Interface edits in a minibinder against a MarR family regulator

A glutamate stands out among the mostly nonpolar residues of the site considered here, a largely helical surface on a MarR family transcriptional regulator from Actinomycetes. The target sequence may represent just one domain of the protein, and its partner is an 82-residue minibinder. All structures are predicted, and each effect is judged by a computed interface score, with nothing measured in the laboratory.

Target sequence: MNAHDDGAPRQPFDALAILRDAGHPVDMLTERQRQVFAGLTRPEVELLNSIKSRLDAAADEVEGHDLKLV

Starting binder: SSPEERAEAILALTLMIFSAALRDAGVMKDKDIEKFAEEALETGKIAELGEKAIDKIPSPKKKRRNRKRLQIVIDTYRMLLP

Predicted starting complex, target first:
Amino acid sequence: MNAHDDGAPRQPFDALAILRDAGHPVDMLTERQRQVFAGLTRPEVELLNSIKSRLDAAADEVEGHDLKLV
Amino acid sequence: SSPEERAEAILALTLMIFSAALRDAGVMKDKDIEKFAEEALETGKIAELGEKAIDKIPSPKKKRRNRKRLQIVIDTYRMLLP
Repeated sequence: MNAHDDGAPRQPFDALAILRDAGHPVDMLTERQRQVFAGLTRPEVELLNSIKSRLDAAADEVEGHDLKLV
Repeated sequence: SSPEERAEAILALTLMIFSAALRDAGVMKDKDIEKFAEEALETGKIAELGEKAIDKIPSPKKKRRNRKRLQIVIDTYRMLLP
């Protein structure tokens, strides 16, 4: 019924791959949520990575005054 | 997708990370992680729901750590859905 392997063109920016590399729990997302995240811009992905880093380091400062964002 | 849809997705993921931290603290079950995120987004009561869960944490050190996480989530919500 559905031709599932549609071979979508490679995007110049792979938001989900970057989020997964940063440790985001992308596997817990629904398919709908993953599609939204696949469409995020680079600033939005960088924001998410910053948020994740701050949540992981919770004993530190709330913003980027910590030891600098790496 | 609309800016609001993108903001909600970002917040949902952020809330799931926070909810997983609550699970690690012993006050959240795996099956409730997504439910917590959905309820917080749907009601907008992130501070209330977060503090209620944190209050159950017996360790004062873990309470303080998770209160800092909660503030990060609240700040994110306000930045994205003012």

The starting binder meets the target mainly through helices 1 and 4. On helix 1, R6 pairs with that glutamate, target E44, while A9, I10, L13, T14, M16 and I17 lie against the adjoining surface. Helix 4 contributes R69, I72, T76 and M79, and helix 2 adds I33. Each candidate is made from, and compared with, the template, meaning the best design so far.

1. R6Y replaces the helix 1 arginine that rests on target L40 and forms a salt bridge with target E44. The candidate ranks far worse than the template and is set aside. The binder can no longer be placed with confidence. Tyrosine lacks the positive charge that complements E44, and its rigid ring may also fit poorly where a flexible chain lay.

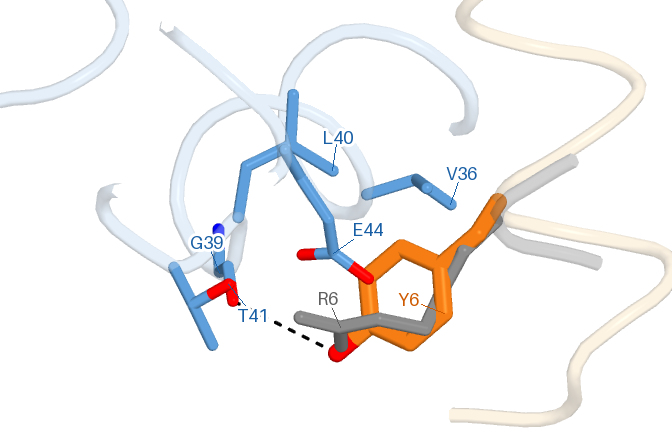
Binder edit R6Y beside target L40 and E44, with the old side chain in gray, the new one in orange and target residues in blue. The close-ups each come from a single predicted structure, whose polar contacts are dashed; some don't hold up in repeat predictions, and the text doesn't count them.

2. R6A shortens the same arginine, the partner of target L40 and E44, to a methyl side chain. By the score this candidate is inferior, and R6 stays. Alanine only grazes those two residues. Since it adds no bulk, the decline suggests that the arginine's charge and reach are useful in themselves.

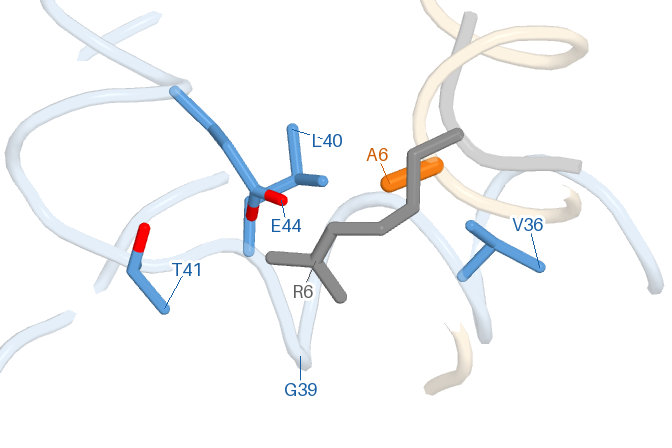
Binder edit R6A, with target V36, L40 and E44.

3. L13I alters a helix 1 leucine that sits among target H24, P25, F37 and L48. The ranking is essentially unchanged, so the template keeps leucine. Isoleucine still meets target H24, P25 and F37 but trades L48 for L29. This hydrophobic patch appears to accept either branching pattern.

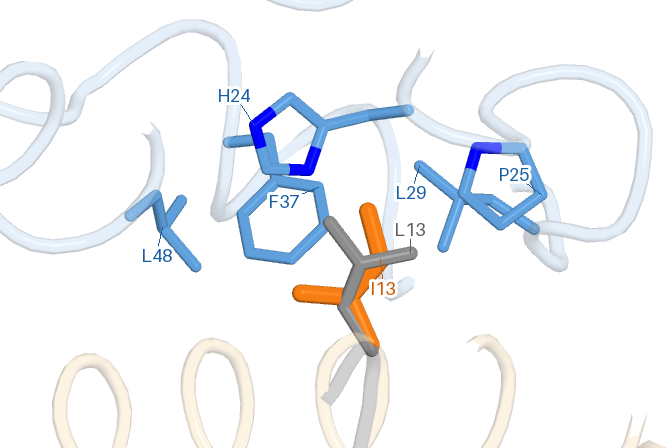
Binder edit L13I among target H24, P25, L29, F37 and L48.

4. A12S and T14W on helix 1 are combined with I33W on helix 2. In the template, A12 has no consistent target contact, T14 lies against target I51, and I33 against target M28. The combination ranks far worse and is dropped. No reliable arrangement of the complex emerges. Tryptophan may be too large for one or both contact positions, but the effects of the three edits cannot be separated.

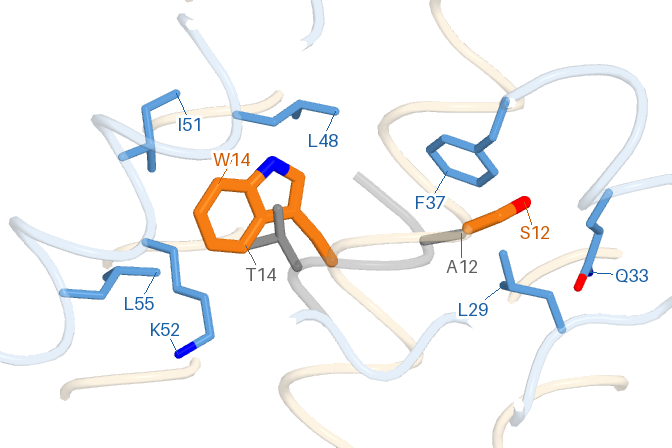
Binder edits T14W and A12S, with target L29, Q33, L48 and I51.

5. K68R changes a helix 4 lysine that only brushes target A58. Candidate and template rank about level, and lysine remains. Arginine settles more fully against A58, but a little extra contact with a small side chain, with no change of charge, seems to matter little.

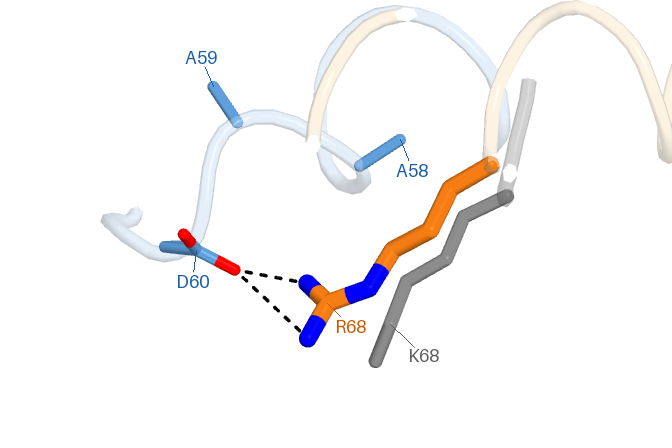
Binder edit K68R near target A58, A59 and D60.

6. R69I replaces a helix 4 arginine that both leans on target L55 and donates a hydrogen bond to its backbone. The result is inferior by the score and is not kept. The binder's placement becomes too uncertain to assign new contacts. An isoleucine side chain cannot donate a hydrogen bond, which plausibly accounts for the loss.

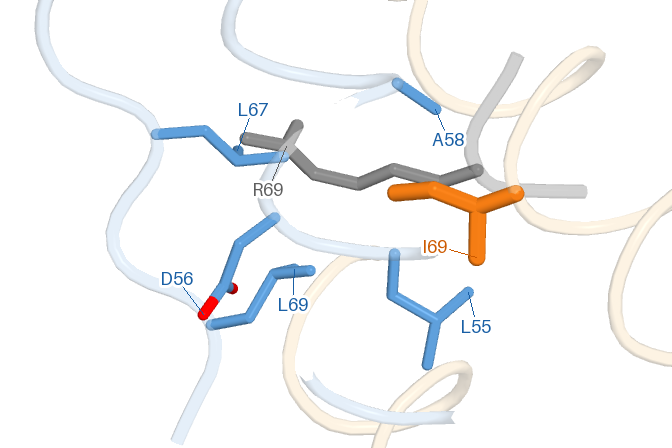
Binder edit R69I, with target L55, D56 and A58.

7. E5A, R6F and R65W are made together. On helix 1, E5 lightly touches target V36 and R6 engages target L40 and E44; on helix 4, R65 just reaches target A58. This candidate ranks far worse, leaving the template unchanged. The prediction yields no trustworthy pose. Loss of the E44 salt bridge would agree with candidates 1 and 2, although the other two edits may contribute.

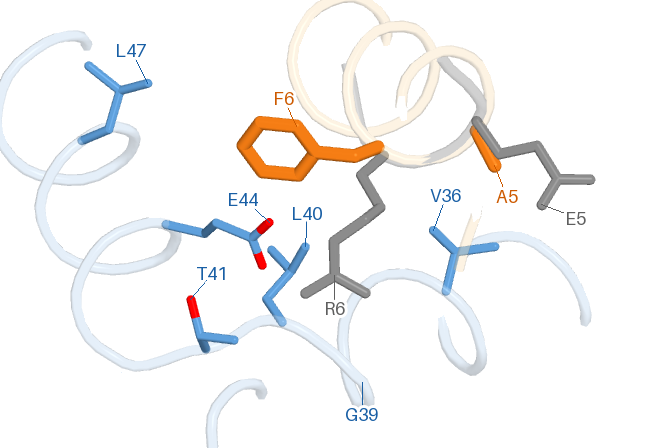
Binder edits R6F and E5A beside target V36, L40 and E44.

8. I17D and A20P on helix 1 accompany N66M on helix 4. Of the old residues, only I17 has steady contacts, with target P25, K52 and L55. The candidate ranks worse, and none of its edits is retained. D17 forms a hydrogen bond with target H24 and lies against K52, while binder P20 and M66 make no lasting contact. Proline may disturb helix 1, or the aspartate's charge may be costly to bury, but this combination cannot tell which edit is responsible.

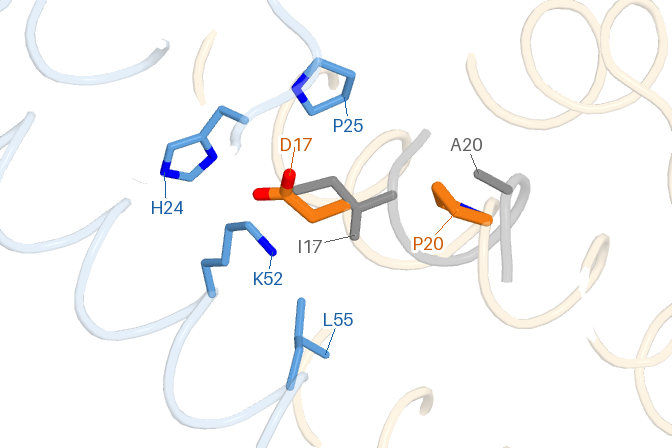
Binder edits I17D and A20P, with target H24, P25, K52 and L55.

9. I17N alone replaces the isoleucine that touches target P25, K52 and L55. Superior by the score, this candidate becomes the template. Asparagine gives up P25 and L55, stays against K52 and gains a hydrogen bond to target H24. A polar group apparently suits this spot between a histidine and a lysine better than a hydrocarbon does. Aspartate makes the same contacts in candidate 8, so that decline probably stems from its charge or from the accompanying edits.

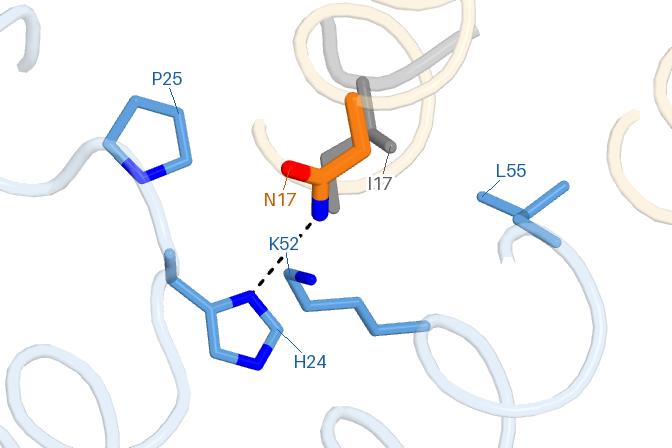
Binder edit I17N, with target H24, P25, K52 and L55.

10. R65K exchanges one basic residue for another on helix 4, where the arginine of the new template rests on target A59. The ranking hardly moves, and the edit is not carried forward. Lysine keeps A59 and also reaches target E63, though without a salt bridge. That residue lies in a loop, where added contact may be worth little.

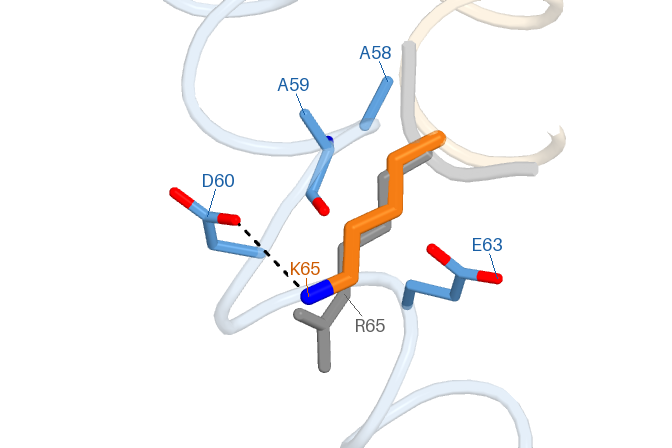
Binder edit R65K near target A59 and E63.

11. R65L puts a nonpolar side chain in place of the same arginine beside target A59. It ranks on a par with the template, which keeps R65. Leucine spreads over target A58, A59, V62 and E63, and binder K61 also comes against V62. The broader footprint brings no advantage, suggesting that neither charge nor packing at position 65 limits the interface.

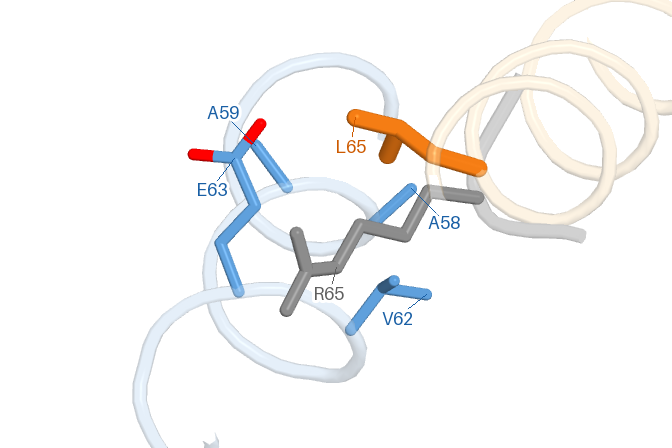
Binder edit R65L, with target A58, A59, V62 and E63.

12. S1I changes the binder's first residue, a loop serine in marginal contact with target V36. The candidate is inferior by the score, so serine stays. Isoleucine makes fuller contact with V36, and binder L13 additionally meets target L19. These gains do not explain the poorer ranking.

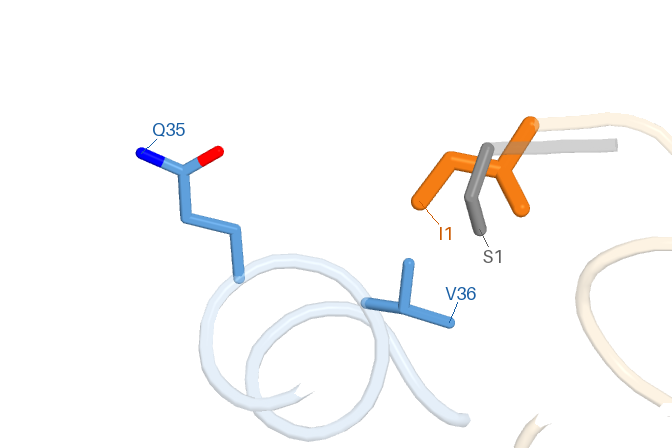
Binder edit S1I beside target Q35 and V36.

13. S19G and A21H on helix 1 are joined by E34L on helix 2. Neither S19 nor A21 consistently touches the target, whereas E34 lies against target M28. The candidate ranks better, and all three edits enter the template. H21 rests on target L55 and D56 and forms a hydrogen bond with D56. G19 has no steady partner, and L34 only skims target M28, T30 and Q33. The histidine, long enough to reach the aspartate and able to donate to it, is the most visible explanation, but no candidate tests it alone.

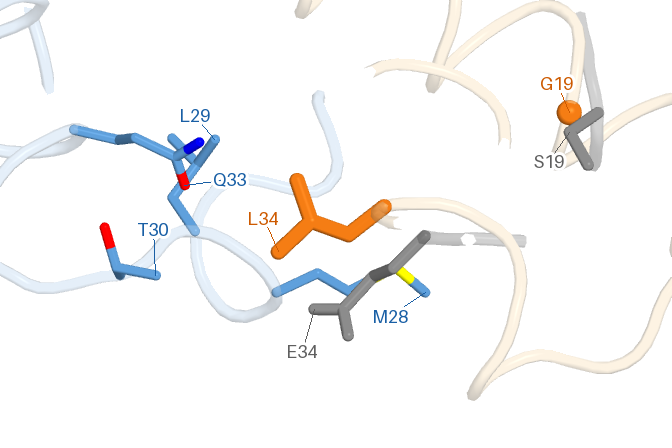
Binder edits E34L and S19G, with target M28, T30 and Q33.

14. R69Y replaces the arginine that lies on target L55 and bonds to its backbone. By the score the candidate is far inferior, and R69 is retained. Tyrosine covers target L55, A58 and A59, but the backbone hydrogen bond is gone. Together with candidate 6, this suggests that packing cannot stand in for the arginine's polar interaction.

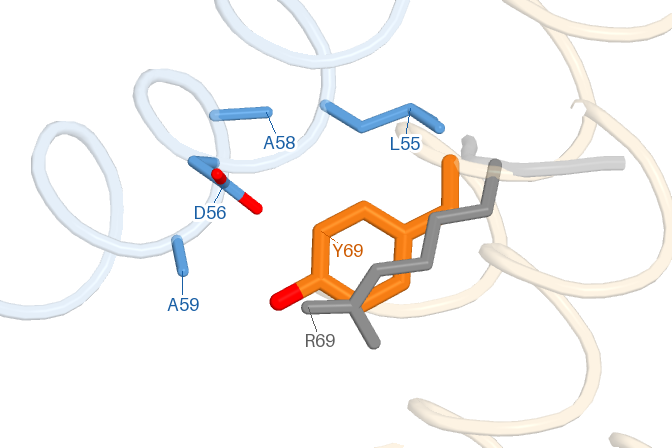
Binder edit R69Y near target L55, A58 and A59.

15. A12L enlarges a helix 1 alanine that has no regular contact with the target. This candidate ranks better and takes over as the template. Leucine makes only glancing contact with target L29 and Q33, too little to explain the gain clearly. It may help shield the edge of the hydrophobic interface.

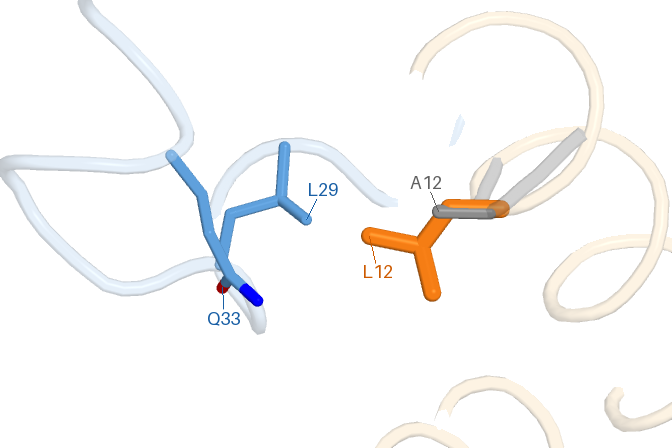
Binder edit A12L beside target L29 and Q33.

16. R65F introduces an aromatic ring where arginine touches target A59. The score leaves the two designs about even, and the template stands. Phenylalanine shifts to target V62, and elsewhere binder D30 comes against target M28. As with lysine and leucine, the contacts change without consequence, which points to a tolerant position at the rim.

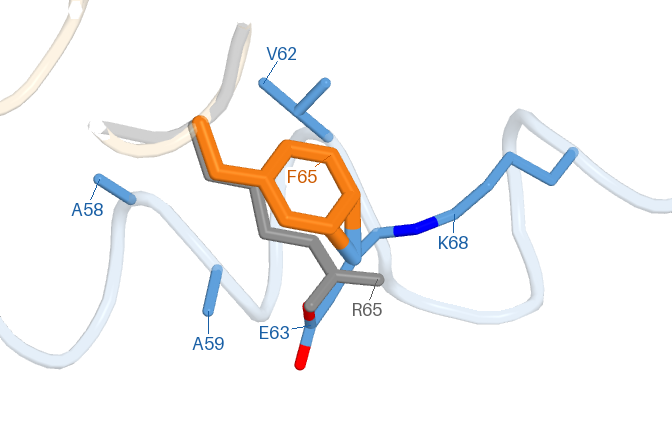
Binder edit R65F, with target A59, V62 and E63.

The best design overall is candidate 15, which carries A12L, I17N, S19G, A21H and E34L. It ranks far better than the starting binder, and its interface is predicted with confidence.

Final binder: SSPEERAEAILLLTLMNFGAHLRDAGVMKDKDILKFAEEALETGKIAELGEKAIDKIPSPKKKRRNRKRLQIVIDTYRMLLP

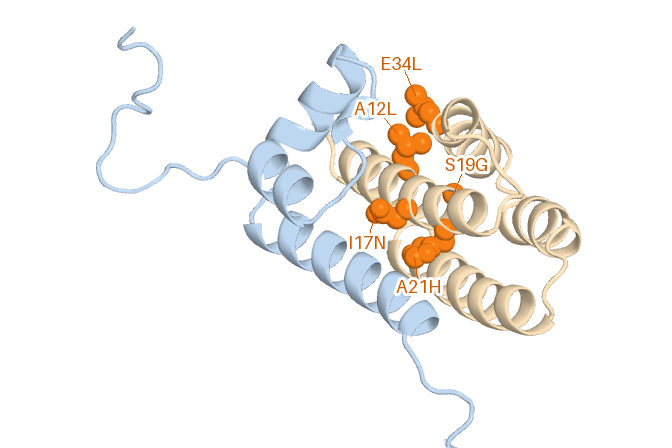
The whole final complex, with the target in pale blue, the binder in pale orange and side chains that differ from the start as orange spheres.

For this target, the predictions favor a hydrophobic core bordered by specific polar contacts. On binder helix 1, A9, I10, L13, T14 and M16 cover a surface that includes target P25, M28, L29, F37, L48 and I51, with leucine and isoleucine about equally suitable at position 13. Binder I33 adds contact with target M28, and binder I72 and M79 meet target L55 and L47, respectively.

Around that core, arginine is preferred at binder position 6, for the salt bridge to target E44, and at position 69, for the hydrogen bond to the backbone of target L55. Position 17 favors a neutral hydrogen-bonding asparagine facing target H24, and position 12 favors leucine over alanine. Histidine at position 21, facing target D56, is supported only in company with binder G19 and L34. The final model also links binder E38 to target Q33 and binder K68 to target E63, though the value of those links is untested.

The predictions argue against replacing either of those arginines, particularly with an aromatic ring, and against isoleucine at position 1. Tryptophans at positions 14 and 33, aspartate at 17 and proline at 20 warrant caution, although each appears only within a combination that ranks worse. Position 65 accepts arginine, lysine, leucine or phenylalanine, and extra contact there brings no predicted benefit.